# Shaping a minibinder against an Oxalobacteraceae surface antigen

The target is a surface antigen from Oxalobacteraceae, possibly a single domain of it.

Target sequence: MYKKSLKIISAAAVLLLAASSVQAANMRFLDATPITYLKKKDHADLHKAAAAVLDDKKDGESANWTNEGLGNSVRINAEISVANTTNDNATTCRSLTVVLHAKGQDQTLTLPLCKKAAGAWAIEKK

Starting design: SLEEAASIVLFLLMESDDSPEEKKAIAYYMLRTYVEENGEDNEETEEEVEEAVERIIEILKKFEND

Structure prediction before any mutation:
């Protein structure tokens, strides 16, 4: 008992130092990011805006999006852009970048997406 | 990074109508694929993938209840 308790205290001290650097990144990253403030209406509207950018914008062009008017008390803004467009055998691939801003924080999502002629945009598979 | 990949998976699965079990399998598949393609597949990243999947599912449950 006491020997295990002493080892646990020492291991806890080491884990606290390592955990504060690692767990802070992992735990707070997902829980305290702008993504977590999106509600269903926000996410659906943002997805529609992202699809429009994928279809209509040229590489290096962007569009701004906001959840204003959707009923969420947390104001969320996004800048949606595309780059690196390729066309190969009726498959078009683009890099979609979404920079979300909420509560004074920014979060960048970069998604490699491809669309076949009759399909929807989906994550590139290799 | 795995953290960036997990954020992408979370964002994509917020759109999905799949069952919770299907979403868990999709998240695991996507994160495993990321790790394998980036040459990071090892015992430590396997544990991190499992933790990330569980966190994603917890967040999705809260999201869908809103």
């Amino acid at each position: 008992m006491y020997k295990k308790s002493l080892k646990i205290i020492s291991a806890a001290a080491v884990l606290l130092l390592a955990a504060s650097s690692v767990q802070a990144a992992n735990m707070r990253f997902l829980d305290a990011t702008p993504i977590t403030y999106l509600k269903k209406k926000d996410h659906a509207d943002l997805h529609k805006a992202a699809a429009a950018v994928l279809d209509d914008k040229k590489d290096g062009e962007s569009a701004n999006w906001t959840n204003e008017g959707l009923g969420n008390s947390v104001r969320i803004n996004a800048e949606i852009s595309v780059a690196n467009t390729t066309n190969d055998n009726a498959t078009t691939c683009r890099s979609l970048t979404v920079v979300l801003h909420a509560k004074g924080q920014d979060q960048t999502l970069t998604l490699p997406l491809c669309k076949k002629a009759a399909g929807a945009w989906a994550i590139e598979k290799k | 990074s795995l953290e960036e990949a997990a954020s992408i998976v979370l964002f994509l699965l917020m759109e999905s109508d799949d069952s919770p079990e299907e979403k868990k399998a999709i998240a695991y598949y996507m994160l495993r694929t990321y790790v394998e393609e980036n040459g990071e597949d090892n015992e430590e990243t396997e544990e991190e993938v499992e933790e990330a999947v569980e966190r994603i599912i917890e967040i999705l449950k809260k999201f869908e209840n809103d």

The 66-residue binder has three helices. On helix 1, Phe11 nestles among target Leu38, His43, Leu46 and Leu109, flanked by Leu10 and Met14 on target Ile35. Ile8 and Leu12 cover target strand residue Leu111. Helix 2 reaches target Ile123, while helix 3 meets target Leu30 and lays Phe63 against target residues 38–40 and His43.

All structures and binding outcomes here come from calculation, not experiment. Each mutant carries substitutions in the incumbent, the best binder so far, and is compared with it.

## Mutant 1

What does Glu15→Asp + Met30→Gln + Glu37→Trp + Glu64→Asp do?

Prediction: The score is level, and the incumbent stays. As the pose shifts, the shorter Asp15 loses the hydrogen bond to target His43, Gln30 leaves target Ile123, and Asp64 loses a hydrogen bond to target Lys40. Trp37 gains contact with target Lys125, perhaps compensating.

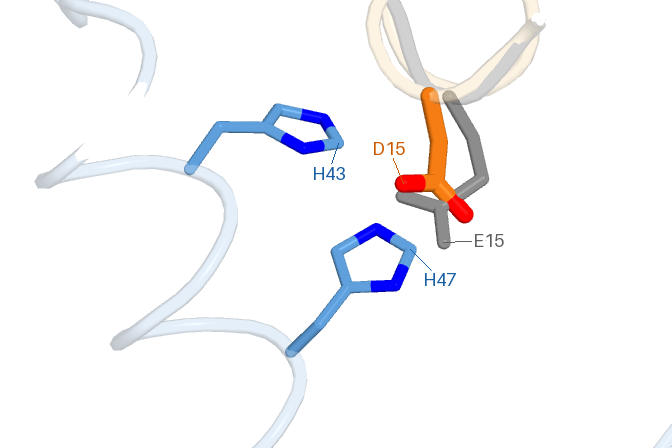
Glu15→Asp beside target His43 and His47, with old side chains gray, new ones orange and target residues blue. Here and below, any dashes link polar atoms that lie close in one sampled model; only those that persist from model to model count as bonds in the text.

## Mutant 2

How does Leu10→His + Phe11→Leu + Met14→Asn fare on helix 1?

Prediction: It is inferior by the score, with no reliable placement on the target. The original trio covers target Ile35 and the leucine-rich patch by target His43. Shrinking the central residue while making its neighbors polar probably undermines that hydrophobic contact.

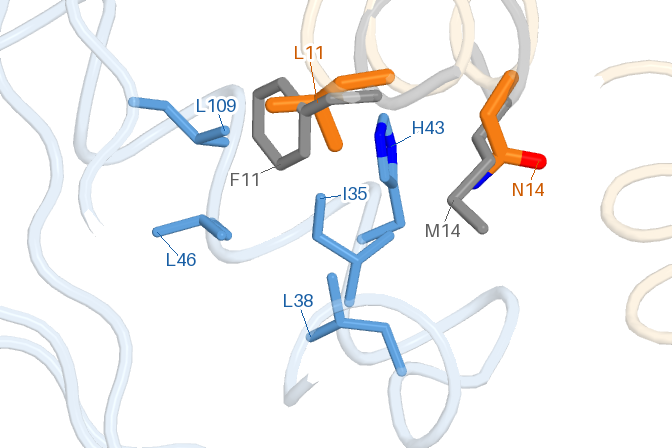
Phe11→Leu and Met14→Asn near target Ile35, Leu38, His43, Leu46 and Leu109.

## Mutant 3

What follows from Glu15→Asp + Glu37→Tyr + Arg55→Lys + Phe63→Leu?

Prediction: The mutant is inferior, and its docking is uncertain. Asp15 is tolerated in mutant 1, so a likelier cause is losing the broad Phe63 ring against target Leu38, Lys39, Lys40 and His43, though that change is not isolated.

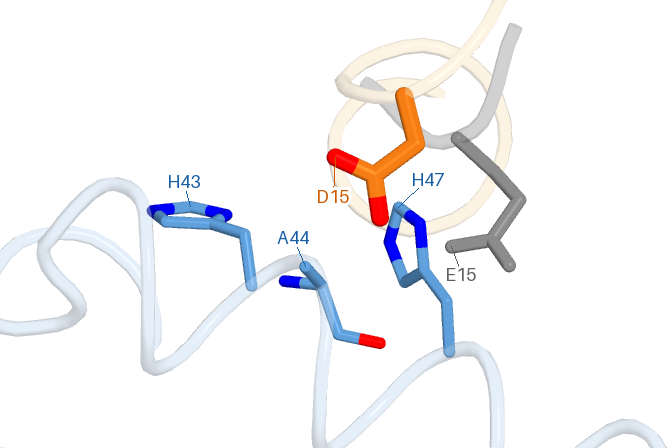
Glu15→Asp with target His43, Ala44 and His47.

## Mutant 4

What about Ile8→Tyr alone?

Prediction: The score marks it inferior, and no dependable pose emerges. Ile8 rests against target Leu111, where a long aromatic side chain with a polar tip probably lacks room.

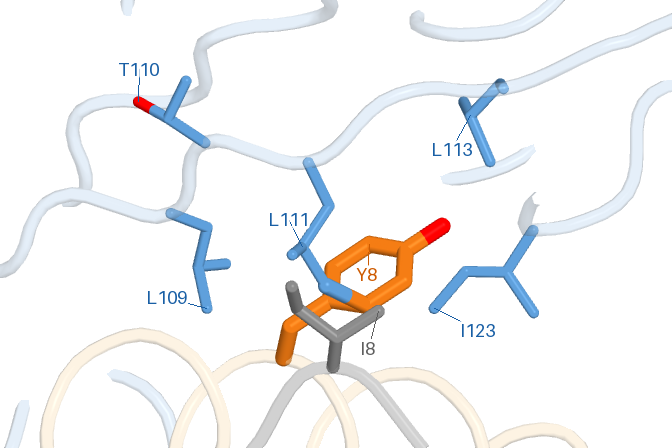
Ile8→Tyr near target Leu109, Leu111 and Ile123.

## Mutant 5

How does Ile8→Met + Met14→Glu + Glu15→Leu + Phe63→Ile compare?

Prediction: It is inferior, without a trustworthy binding arrangement. Glu14 brings charge where methionine covers target Ile35, and Ile63 removes the ring beside target Leu38. Either could be costly, as could the other two changes.

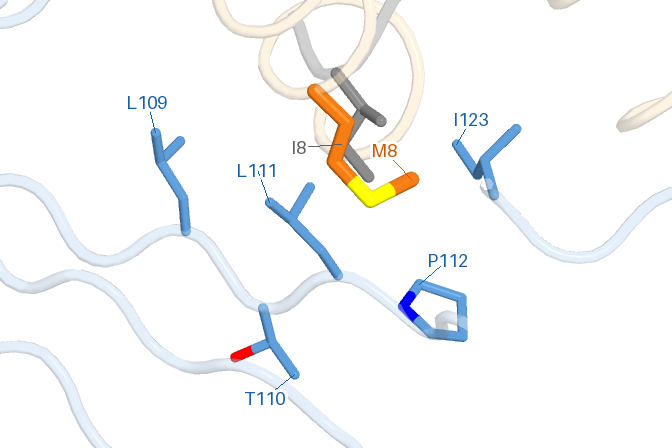
Ile8→Met beside target Leu109, Leu111 and Pro112.

## Mutant 6

What comes of Ile8→Val + Glu15→Val + Glu37→Trp + Arg55→Leu?

Prediction: An inferior score results, and the pose is unresolved. Valine is a poor helix former at position 15, and Leu55 replaces a long, charged side chain lying over target Met27 and Leu30. Which change matters is unclear.

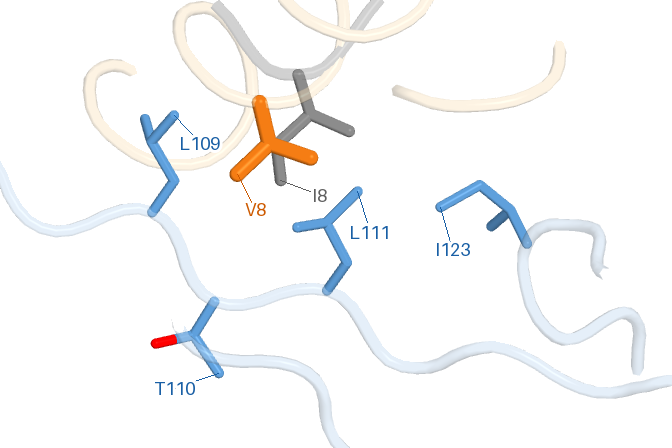
Ile8→Val near target Leu109, Thr110 and Leu111.

## Mutant 7

What is the effect of Ala5→Trp + Ser7→Asn + Glu15→Gly + Asp66→Gln?

Prediction: This mutant is superior by the score and becomes the incumbent. In a shifted pose, Trp5 reaches target Ile123, which alanine does not, and Asn7 preserves the hydrogen bond to target Gln107. Gly15 gives up the bond to target His43, while terminal Gln66 only grazes target Lys40. Added hydrophobic coverage may help, but the four share the credit.

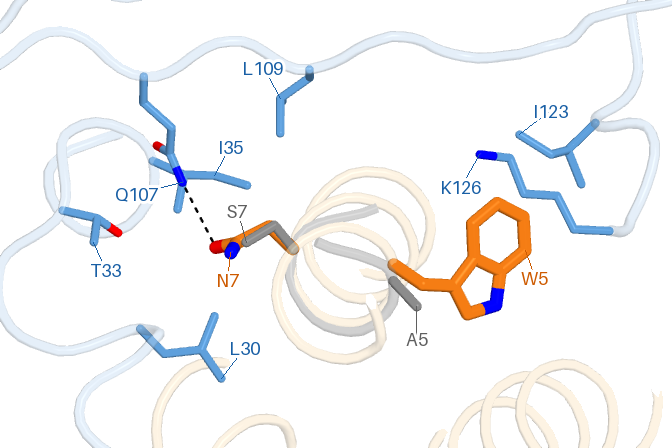
Ser7→Asn and Ala5→Trp near target Ile35, Gln107 and Ile123.

## Mutant 8

Where does Glu37→Ala + Glu48→Asp + Glu51→Asp + Glu54→Lys lead?

Prediction: The score is comparable, so the incumbent remains. The pose moves, and both shortened acids on helix 3 leave target Met27, suggesting that those contacts contribute little. Ala37 stays marginal, and Lys54 finds no steady partner.

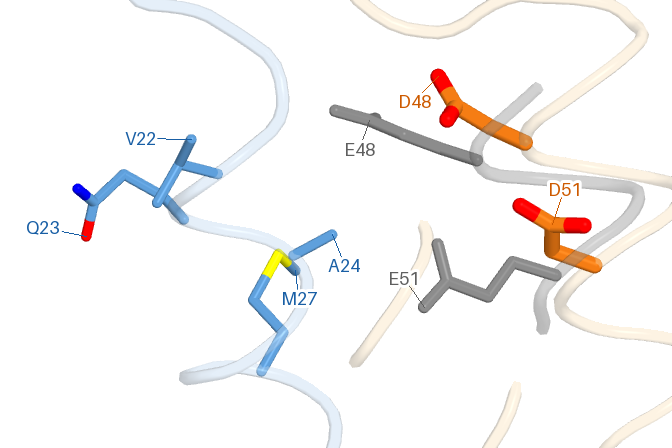
Glu51→Asp and Glu48→Asp near target Ala24 and Met27.

## Mutant 9

What does Ala52→Ile do on helix 3?

Prediction: The score rates it superior, and it is carried forward. Alanine meets only target Phe29, whereas isoleucine also reaches target Met27, plausibly filling hydrophobic space. Binder Asn7 additionally gains a hydrogen bond to the backbone of target Phe29.

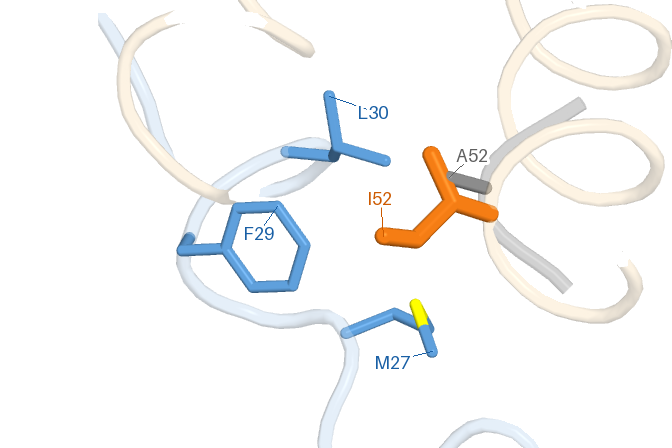
Ala52→Ile beside target Met27, Phe29 and Leu30.

## Mutant 10

How does Ile26→Glu + Glu51→Gln + Arg55→Lys perform?

Prediction: It is superior, and all three substitutions are kept. Neutral Gln51 settles onto target Met27, which glutamate only brushes. Lys55 retains arginine's packing and salt bridge to target Asp31, while Glu26 has no steady contact. Binder Glu64 loses a salt bridge to target Lys40, so the contacts explain the gain only partly.

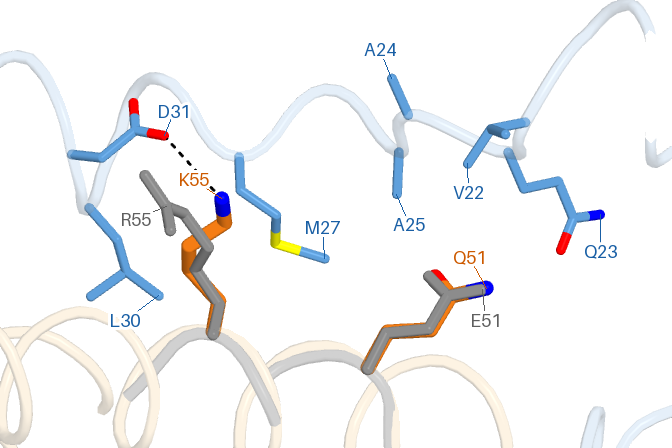
Arg55→Lys and Glu51→Gln near target Met27, Leu30 and Asp31.

## Mutant 11

What happens with Glu37→Asp on helix 2?

Prediction: The score is essentially unchanged, and Glu37 stays. Aspartate turns a glancing contact with target Lys126 into a salt bridge, but competition from water may make such a peripheral pair worth little.

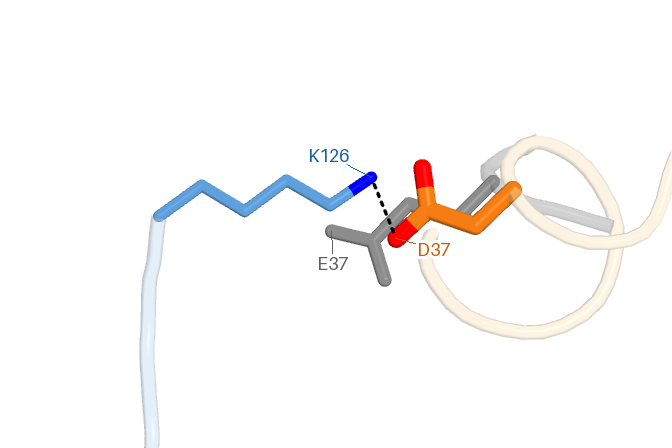
Glu37→Asp beside target Lys126.

## Mutant 12

How does Trp5→Phe + Leu12→Ala + Glu50→Asp + Phe63→Tyr turn out?

Prediction: It is far inferior by the score. Phe5 loses target Ile123, and Ala12 leaves target Leu111 and scarcely reaches Ile123. Tyr63 keeps target Lys39 and Lys40 but loses Leu38 and His43, perhaps because its hydroxyl resists burial. Position 50 remains off the interface, so the combined packing losses are the likely cause.

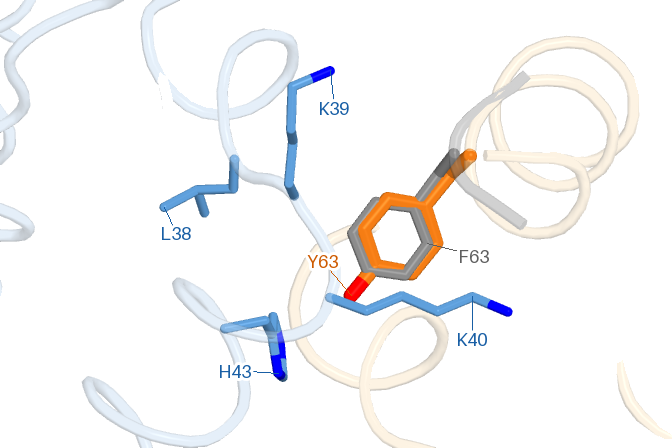
Phe63→Tyr with target Leu38, Lys39, Lys40 and His43.

## Mutant 13

What does Met14→Trp do on helix 1?

Prediction: The result is far inferior. Tryptophan keeps target Ile35 and His43, adds target Thr36 and Leu38, and forms new hydrogen bonds. However, binder Asn7, Phe11 and Lys55 lose packing on target Ile35, His43 and Asp31, respectively. The rigid ring may disturb the surrounding fit more than its own contacts repay.

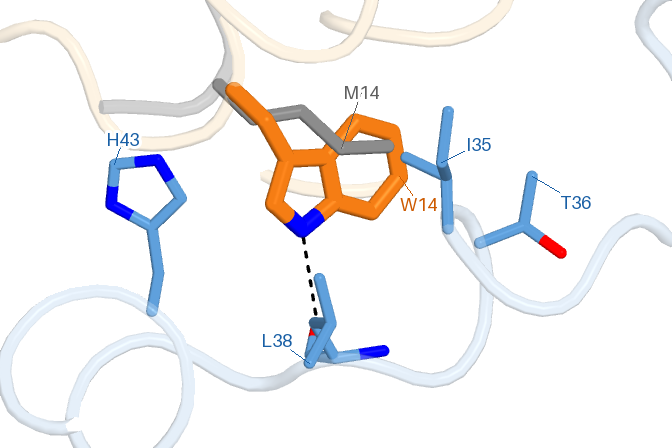
Met14→Trp among target Ile35, Thr36, Leu38 and His43.

## Mutant 14

What results from Glu3→Asp + Leu12→Ala + Glu37→Asp + Glu43→Pro?

Prediction: It scores on a par with the incumbent, which stays. Asp3 holds target Phe29, Asp37 meets target Lys126, and binder Pro43 is off the interface. Ala12 again sheds packing, while Trp5 gains target Pro112. This suggests that mutant 12 suffers from more than Ala12 alone.

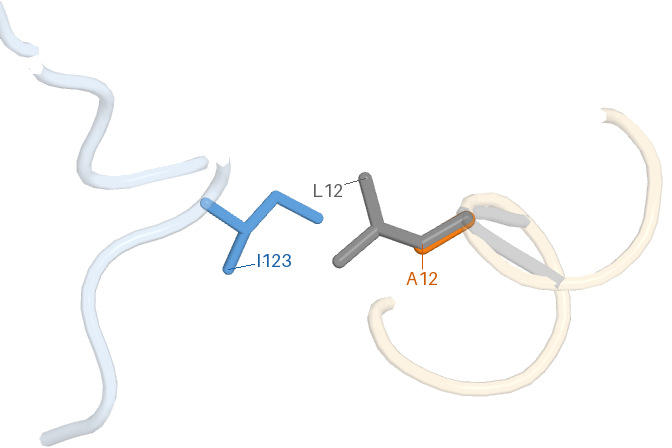
Leu12→Ala near target Ile123.

## Mutant 15

How does Glu3→Lys + Ile8→Val + Leu12→His + Ile57→Ser measure up?

Prediction: Superior by the score, it becomes the incumbent. Lys3 keeps target Phe29, and Ser57 is off the interface. Val8 retains target Leu111 but releases Leu109, while His12 keeps only target Ile123. Meanwhile, binder Phe11 gains target Leu111, Trp5 gains target Pro112, and Glu26 forms a salt bridge with target Lys125. Trimming position 8 may let its neighbors settle, though no substitution is isolated. Val8 alone therefore seems unlikely to explain mutant 6.

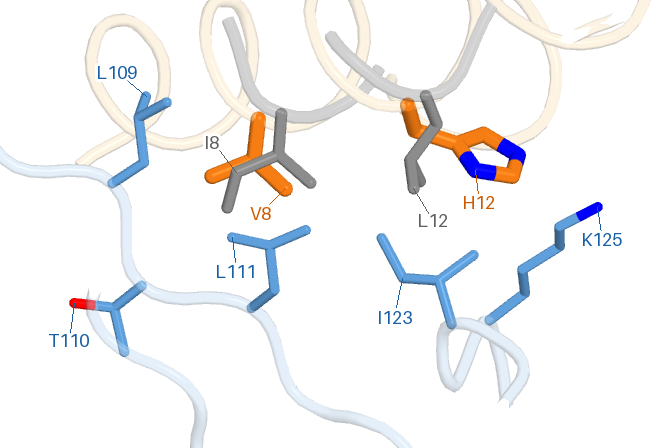
Ile8→Val and Leu12→His near target Leu109, Leu111 and Ile123.

## Mutant 16

What does Glu43→Thr do on helix 3?

Prediction: The score barely moves, and the incumbent stands. Neither side chain steadily contacts the target, and a new contact between binder Trp5 and target Lys125 brings no evident benefit.

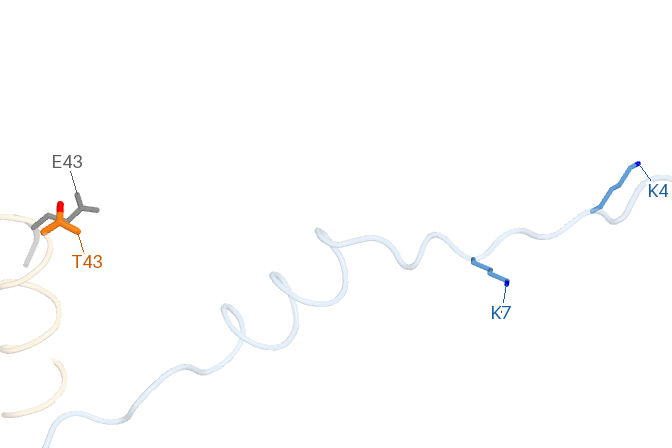
Glu43→Thr with target Lys4 and Lys7.

## What this target wants

The best design is mutant 15, which accumulates the substitutions of mutants 7, 9 and 10. It is far superior to the start by the score, with a confidently modelled interface.

Final design: SLKEWANVVLFHLMGSDDSPEEKKAEAYYMLRTYVEENGEDNEETEEEVEQIVEKISEILKKFENQ

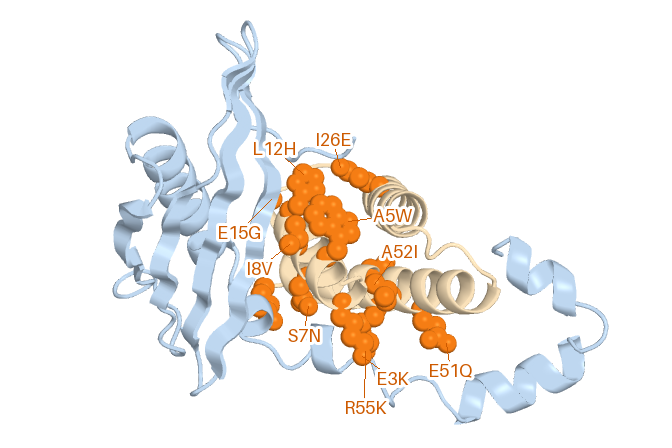
The final complex, with the target pale blue, the binder pale orange and side chains that differ from the start as orange spheres.

The predictions favor a hydrophobic center: binder Phe11 among the target's leucines and His43, Leu10 and flexible Met14 on target Ile35, and Phe63 beside target Leu38. They favor a compact aliphatic residue at position 8, Ile52 against target Met27 and Phe29, and, with less direct evidence, Trp5 over target Pro112 and Ile123.

Around that center, the favored design pairs binder Asn7 with target Gln107 and the Phe29 backbone, Lys55 with target Asp31, and Glu26 with target Lys125. Binder positions 12, 15, 37 and 43 appear more tolerant.

The predictions argue against Tyr8 and Trp14, each costly on its own. Polar residues at 10 or 14 and replacements for Phe11 or Phe63 also look risky, though they appear only in combinations. Extra contacts seem useful only when the surrounding fit survives.